# Side-chain changes in a minibinder against a TorD family chaperone

The target was a cytoplasmic chaperone TorD family protein from Desulfovibrionales.

Target sequence: MPDSHTGKRAEIADNETLAALRDFFAATGAADLRDAASRIAAATGSPLPAETDWTTAEYLFNRLFVGPAAVPAPPYASAYGDDESLLMGKPAQAARQAYRSMGLAVPRQGTIPDDHLAFELDAVLALRSLAEASPSSPAGPHAAFITDHMACWLPRFIQAVRANLPSGTAEGMPGPPEHTVCPVTLAVDTLAAWLDEETRSMAASSPHSQNTNSKEE

Starting binder sequence: PEISDKAREKAKELGIDYKDSKDEDGDPILIPLNSEGEEHENMYIKQTSPKSERLYNKKYRTVLEIFL

Predicted complex (target, then binder):
């Protein structure tokens, strides 16, 4: 088992991954996608094929997340709420309320919802910056934002992406599809791994775990 | 042009130790200090309007801004 270098170095690496994920889902073209995906690959040690076709990656990104056709995996929380949440736009309102309660402001309102994944990842980064600036604070308030809001919708987003990825691998090999890594797959798998680690870590330290040994590993 | 007393009080309420400095343009900023009293390389507090100051992290260029 590796030593717990969970201090400054581990947090920095995680922040670089989050910033690259934010930039991936905020991408406006193939160059943005290439930059962000390359940073994800570097931060995670999961290389992309050298022959990656970034025009094809942009087409897939737009088909899955942007439109103009029906979007199978909208990257914002309000697309995945239950009927009561959807009726009032509650996930976007919840994100705005959370931002304000944490002292965050969304710049320029307009073309995308406040609960877009890129804004939510940006909020985590901003809250981690605040926690770093407060040397007596061991953990930032962003943990509750992750476990109580992001975790409520991201698994459904991730599932929707995976259900709508093209069949076959990025390589097109006839054998097992173990080489299906494309920029979208890399980003979504990285997001899923990050969310799993964050929620597992919070559950392990939660005082409401259902056992008397809630603090044990 | 200086960082307001209100922002300094808010920073202290949040547990932010800092030192006064200037950015590359000569504008006043506060630089947060870590638990060892060292400057954070990438963070600063700067006035963004006559009534507000914000904490920035220039490494990650966050879009959401932290009001003080």
């Amino acid at each position: 088992m590796p030593d717990s270098h969970t201090g400054k170095r581990a947090e920095i690496a995680d922040n670089e991954t989050l910033a690259a994920l934010r930039d991936f889902f905020a991408a406006t073209g193939a160059a943005d996608l290439r930059d962000a995906a390359s940073r994800i690959a570097a931060a995670t040690g999961s290389p992309l094929p050298a022959e990656t076709d970034w025009t094809t990656a942009e087409y897939l990104f737009n088909r899955l997340f942007v439109g103009p056709a029906a979007v199978p995996a909208p990257p914002y929380a309000s697309a995945y709420g239950d009927d009561e949440s959807l009726l009032m736009g509650k996930p976007a309102q919840a994100a705005r309320q959370a931002y304000r309660s944490m002292g965050l402001a969304v710049p320029r309102q307009g073309t995308i919802p406040d609960d877009h994944l890129a804004f939510e990842l940006d909020a985590v980064l901003a809250l981690r910056s605040l926690a770093e600036a407060s040397p007596s604070s061991p953990a930032g308030p962003h943990a509750a934002f992750i476990t109580d809001h992001m975790a409520c919708w991201l698994p459904r987003f991730i599932q929707a992406v995976r259900a709508n990825l093209p069949s076959g691998t990025a390589e097109g090999m006839p054998g097992p599809p173990e080489h299906t890594v494309c920029p979208v797959t890399l980003a979504v798998d990285t997001l899923a791994a990050w969310l799993d680690e964050e929620t597992r870590s919070m559950a392990a330290s939660s005082p409401h775990s259902q056992n008397t040994n809630s603090k044990e590993e | 042009p200086e960082i307001s007393d209100k922002a300094r009080e808010k920073a202290k309420e949040l547990g932010i130790d800092y030192k006064d400095s200037k950015d590359e343009d000569g504008d006043p900023i506060l630089i947060p200090l870590n638990s060892e009293g060292e400057e954070h390389e990438n963070m600063y507090i700067k006035q963004t309007s006559p009534k507000s100051e914000r904490l920035y992290n220039k490494k990650y260029r966050t879009v959401l801004e932290i009001f003080l």

Every structure and effect reported here was computed, not measured.

## Step 1: M43->I

Binder M43 sat on a strand and rested against S129, E132 and A133 of a target helix. M43->I yielded a binder predicted to be tighter, and it became the running best.

Isoleucine kept S129 and E132 but gave up A133. Elsewhere, the backbone of binder G15 gained a hydrogen bond to target S134. Beta-branched residues suit strands, so isoleucine may have offered a firmer nonpolar surface than flexible methionine.

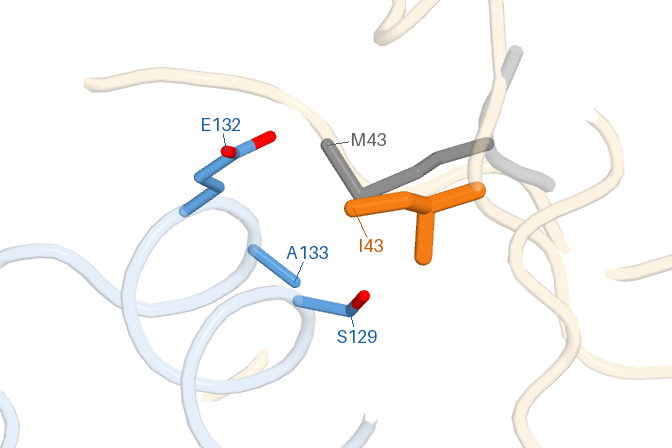
M43->I beside target S129, E132 and A133, with the old side chain gray, the new one orange and target residues blue. In every panel, a dashed line is a polar contact in that particular model; only those that persist from model to model count as bonds in the text.

## Step 2: N57->S

Binder N57, on another strand, hydrogen-bonded to target S129. With N57->S, the binder was expected to bind far worse, so asparagine stayed.

Serine made no steady target contact, and binder Y60 lost its backbone hydrogen bond to target R22. Serine can form hydrogen bonds too, but was probably too short to reach S129.

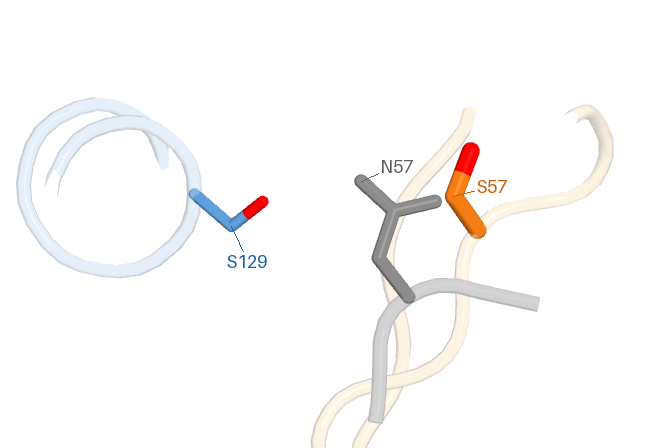
N57->S with target S129.

## Step 3: V63->I

Binder V63 lay on the C-terminal strand, touching target D122 and hydrogen-bonding to it through the backbone. V63->I against the running best gave a large predicted advantage to the running best.

Isoleucine kept D122 and also reached target R22, P107 and F119. However, the bonds from binder N57 to target S129 and binder Y60 to target R22 disappeared. The extra bulk may have nudged the binder out of position.

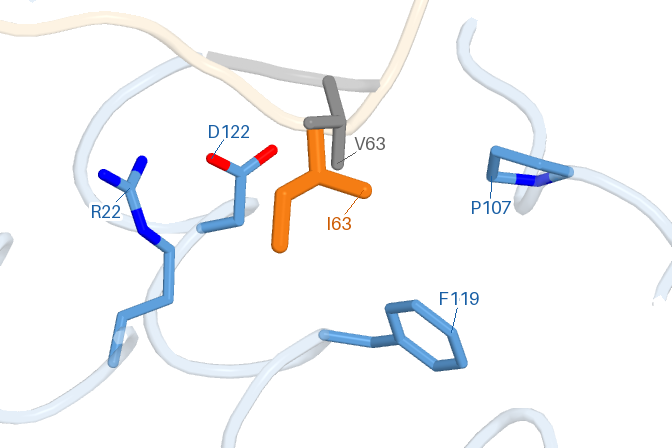
V63->I with target R22, P107, F119 and D122.

## Step 4: F67->L

Binder F67, near the end of that strand, paired backbones with target G103 and leaned on A105 in the same loop. The predicted call on F67->L was much weaker binding, and it was dropped.

Leucine kept both interactions, so the local contacts did not explain the result. Farther away, binder Y60 lost touch with target E16 and its bond to R22, which might reflect a shifted pose.

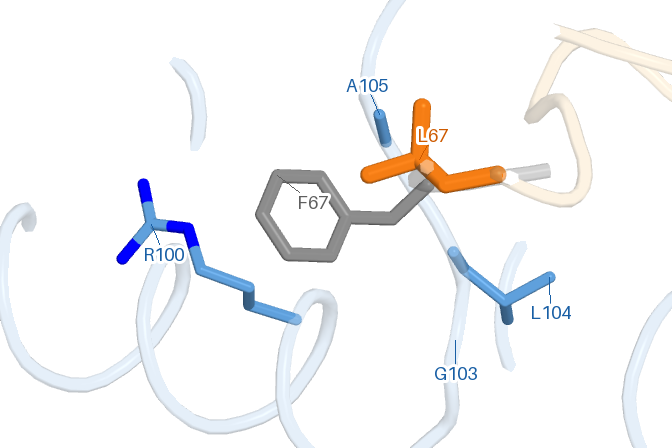
F67->L with target R100, G103, L104 and A105.

## Step 5: F67->K

The same binder phenylalanine, with its hold on target G103 and A105, was replaced again. F67->K produced a tighter binder in the prediction and was carried forward.

Lysine kept the backbone bond to G103 but left A105, which binder R54 now touched. The backbone of binder L14 also gained a bond to target S137. An aromatic ring was evidently dispensable, though the contacts did not make clear why lysine fared so differently from leucine.

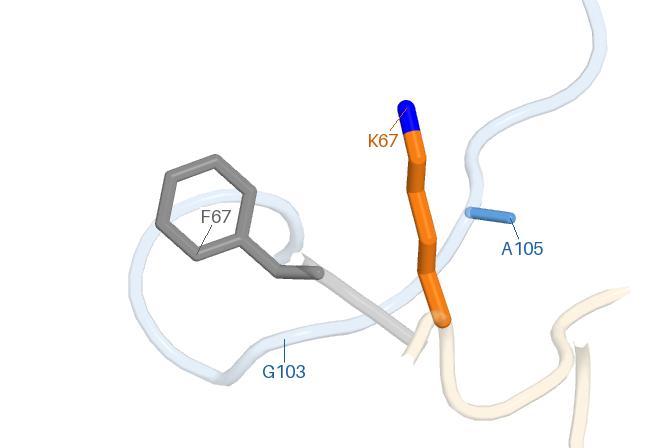
F67->K with target G103 and A105, the old binder laid onto the new pose.

## Step 6: T62->K

Binder T62, on the C-terminal strand, nestled against target D122, L125 and A126. Once T62->K was made, modelled binding was far worse, and threonine was retained.

The variant had no reliable pose from which to read contacts. Lysine might seem a natural partner for D122, but its long, charged chain probably could not fit where compact threonine met the helix.

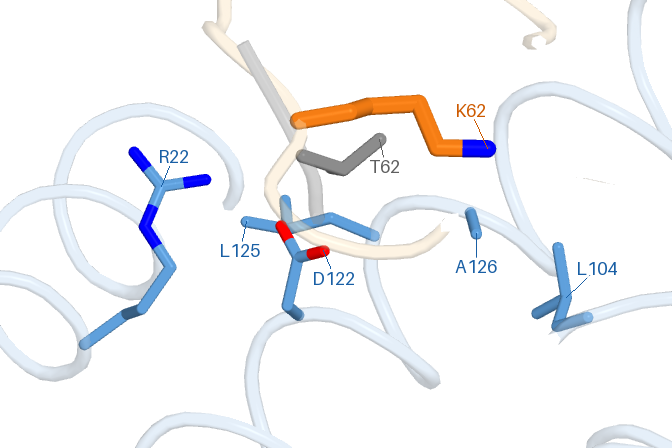
T62->K with target R22, L104, D122, L125 and A126.

## Step 7: A11->M + S35->E

Neither binder A11, in the helix, nor binder S35, in a loop, had a steady target contact. Comparing A11->M + S35->E with the running best, the prediction strongly favored the running best.

The new residues made no steady contact either, while binder L14 lost its bond to target S137 and binder T62 came off target A126. Added bulk or charge may have acted indirectly, but neither mutation could be blamed individually.

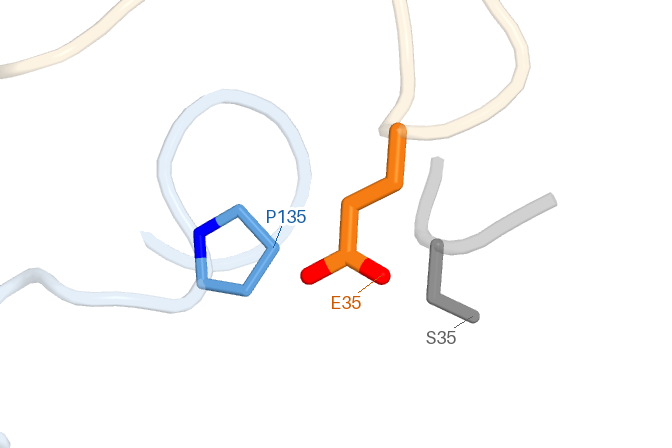
S35->E with target P135.

## Step 8: K58->I + K67->R

Binder K58 sat in a loop without a steady target contact, while binder K67 paired backbones with target G103. K58->I + K67->R was predicted to reduce binding sharply and was discarded.

The complex could not be placed with confidence. Isoleucine put a greasy group in a loop, and arginine kept the positive charge in a bulkier form. Either or both could have been responsible.

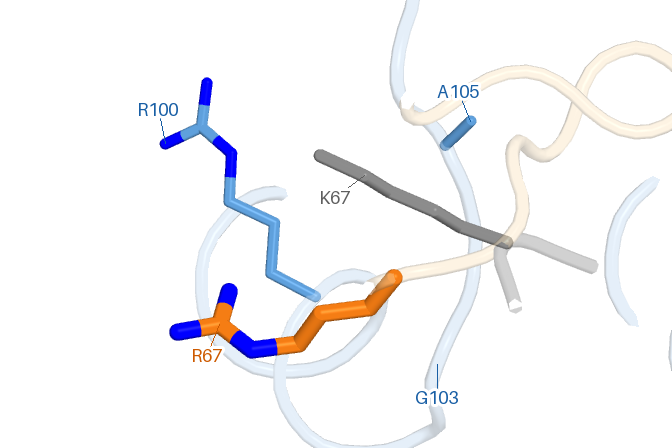
K67->R with target R100, G103 and A105, the variant laid onto the earlier design's pose.

## Step 9: I43->D + Y60->N

Binder I43 touched target S129 and E132. Binder Y60, in a loop, lay against target N15, E16 and L125, with a backbone bond to R22. I43->D + Y60->N yielded a binder computed to be much looser, leaving the running best unchanged.

No dependable pose emerged. Aspartate would bring negative charge near E132, and asparagine would remove a broad aromatic surface. Both were plausible costs, but this step could not separate them.

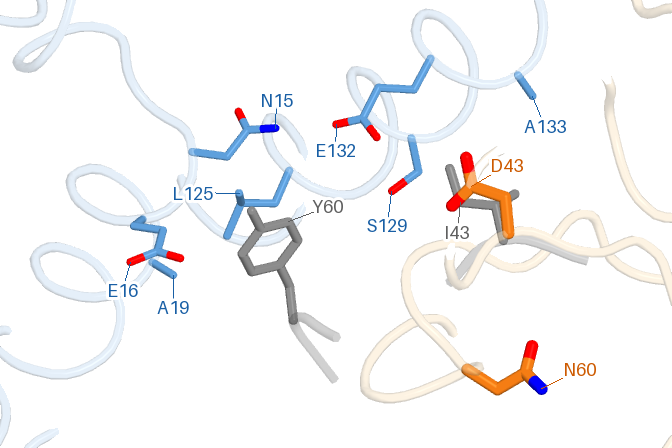
Y60->N + I43->D with target N15, E16, A19, L125, S129, E132 and A133, the variant laid onto the earlier design's pose.

## Step 10: V63->I

In the running best, now carrying K67, binder V63 touched target P107 and F119 and kept its backbone bond to D122. With V63->I, the binder was again expected to bind far worse, so valine remained.

Isoleucine added contacts with target R22 and D122, while neighboring binder T62 and L64 lost target D122 and V106, respectively. As in step 3, the larger residue touched more yet fared worse, suggesting that it crowded the site.

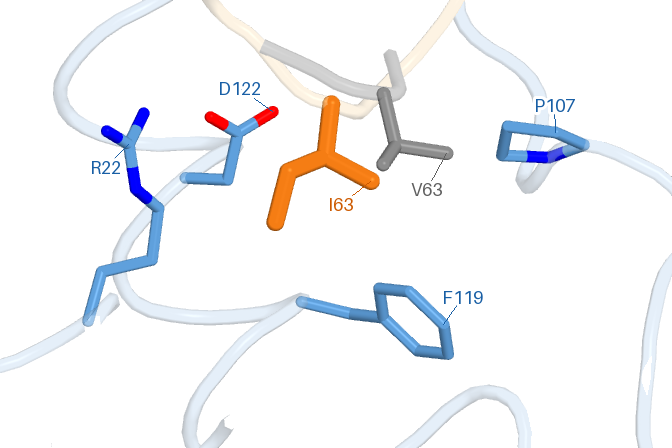
V63->I with target R22, P107, F119 and D122.

## Step 11: I43->E

Binder I43, resting on target S129 and E132, was changed alone this time. I43->E against the running best went heavily to the running best in predicted binding.

The model found no convincing pose. Glutamate probably replaced useful nonpolar packing with repulsion from E132. That reading fitted the aspartate variant too, as well as the tolerance for methionine and isoleucine.

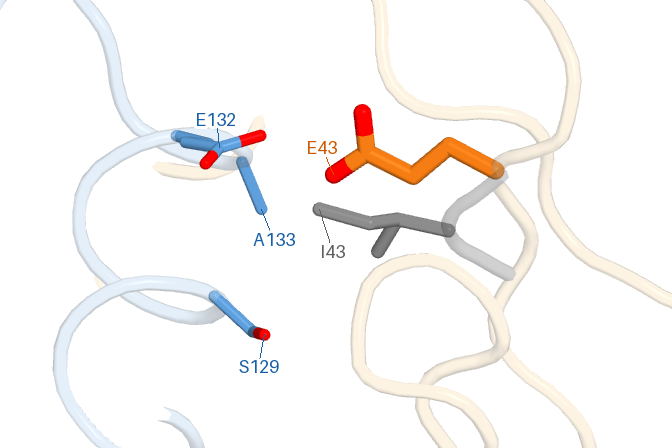
I43->E with target S129, E132 and A133, the variant laid onto the earlier design's pose.

## Step 12: L33->G

Binder L33 was a loop residue with no steady target contact. The prediction for L33->G was a large loss of binding, and leucine was kept.

Glycine made no steady contact either, but binder L14, I16 and H40 lost their interactions with target S137, A133 and E132, respectively. Leucine may have braced this part of the binder, which flexible glycine could not do.

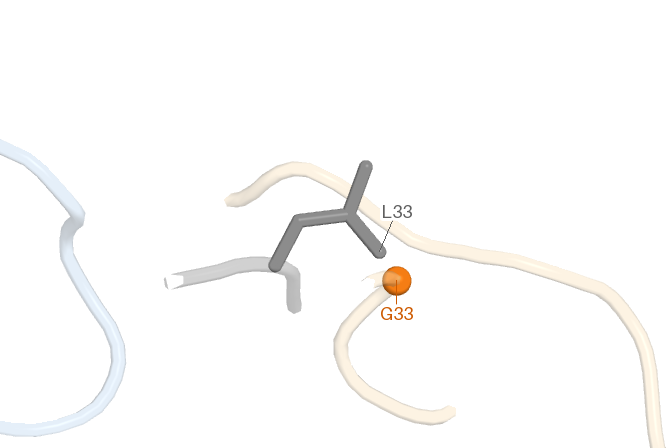
L33->G, with no target residue close enough to be drawn.

## Step 13: R61->L

Binder R61, on the C-terminal strand, only grazed target R22 and D122. R61->L gave a far looser binder in the prediction and was not adopted.

No trustworthy pose was obtained, and such light contacts did not explain so large an effect. Arginine might have helped through longer-range attraction to D122 or by supporting the binder's own structure.

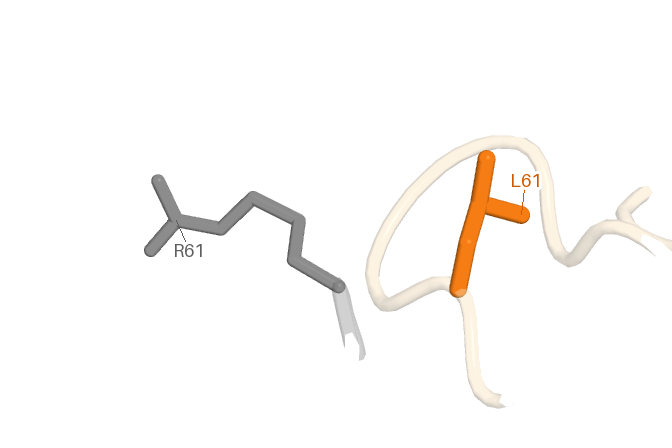
R61->L, the variant laid onto the earlier design's pose, with no target residue close enough to be drawn.

## Step 14: E53->I + V63->T

Binder E53 was a strand residue without a steady target contact. Binder V63 touched target P107 and F119, with a backbone bond to D122. With E53->I + V63->T, the binder was predicted to bind better, and the pair joined the running best.

I53 made no steady contact, and T63 merely brushed target A126. Binder T62 now hydrogen-bonded to both the side chain and backbone of target D122. The strand seemed to have reseated, at the price of bringing binder R61 near the like charge of target R22 and taking binder L64 off target Y99. The new bonds may have outweighed those costs, but neither mutation was tested alone.

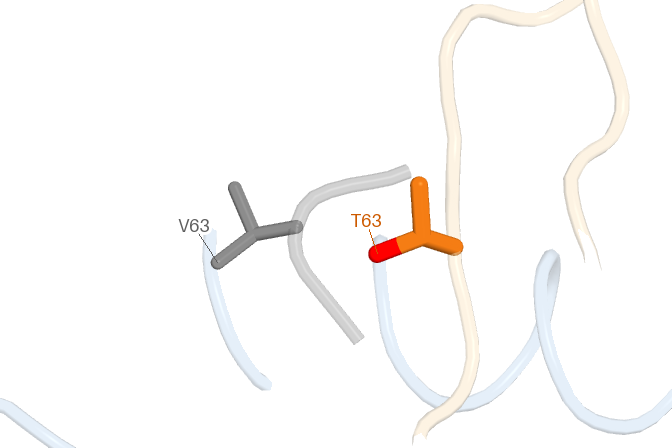
V63->T, the old binder laid onto the new pose, with no target residue close enough to be drawn.

## Step 15: S4->T

Binder S4, in the N-terminal loop, had no steady target contact. Between S4->T and the running best, computed binding favored the running best by a wide margin, so serine stayed.

Threonine also stayed clear of the target, yet binder N57, L64 and I66 lost packing against target S129, A126 and L104, respectively. The contacts did not reveal how one distant methyl group could do this.

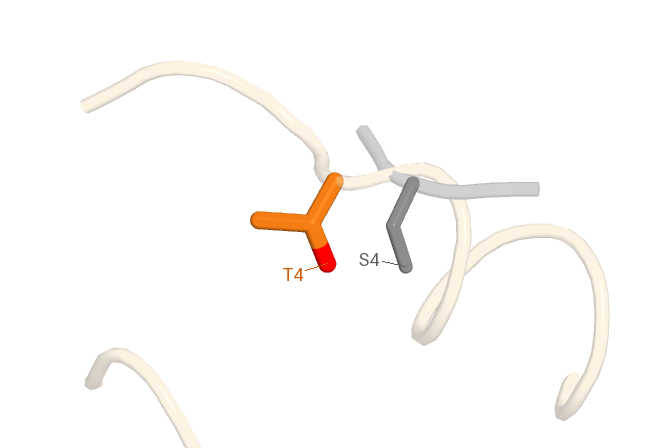
S4->T, with no target residue close enough to be drawn.

## What the target wants from a binder

The overall best came from step 14 and carried M43->I + E53->I + V63->T + F67->K. It was predicted to bind far better than the start, with a confidently modelled interface.

Final binder sequence: PEISDKAREKAKELGIDYKDSKDEDGDPILIPLNSEGEEHENIYIKQTSPKSIRLYNKKYRTTLEIKL

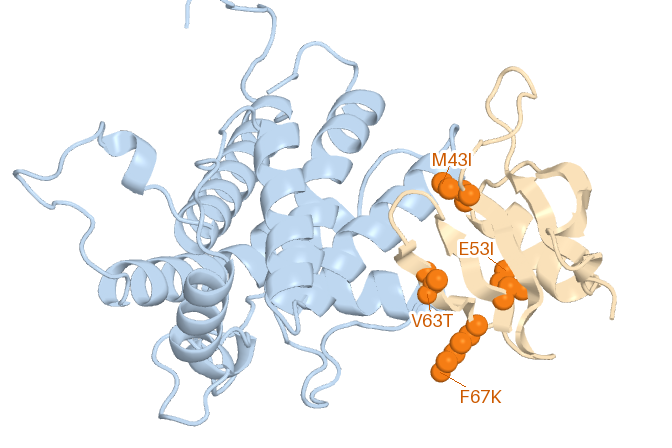
The whole final complex, with the target pale blue, the binder pale orange and side chains that differ from the start as orange spheres.

The predictions favor nonpolar packing and well-placed hydrogen bonds along the target helix from D122 to A133. On the binder, that means isoleucine at 43 beside target S129 and E132, asparagine at 57 to reach target S129, and compact threonine at 62 against target D122, L125 and A126. Binder L55, L64 and I66 supplied hydrophobic cover over target L104, L127 and L130, though they were never varied.

At the edges, the favored design paired the backbone of binder K67 with target G103. It also set aromatic binder Y60 against target N15 and E16, with a backbone bond to R22, while binder K59 formed a salt bridge to target E16. Binder position 63 did best with valine-sized residues, threonine having been tried only alongside I53.

The predictions argue against acid at binder position 43, serine at 57, lysine at 62, isoleucine at 63 and leucine at 67. They also favor keeping binder S4, L33 and R61, since residues with little or no target contact were still costly to change.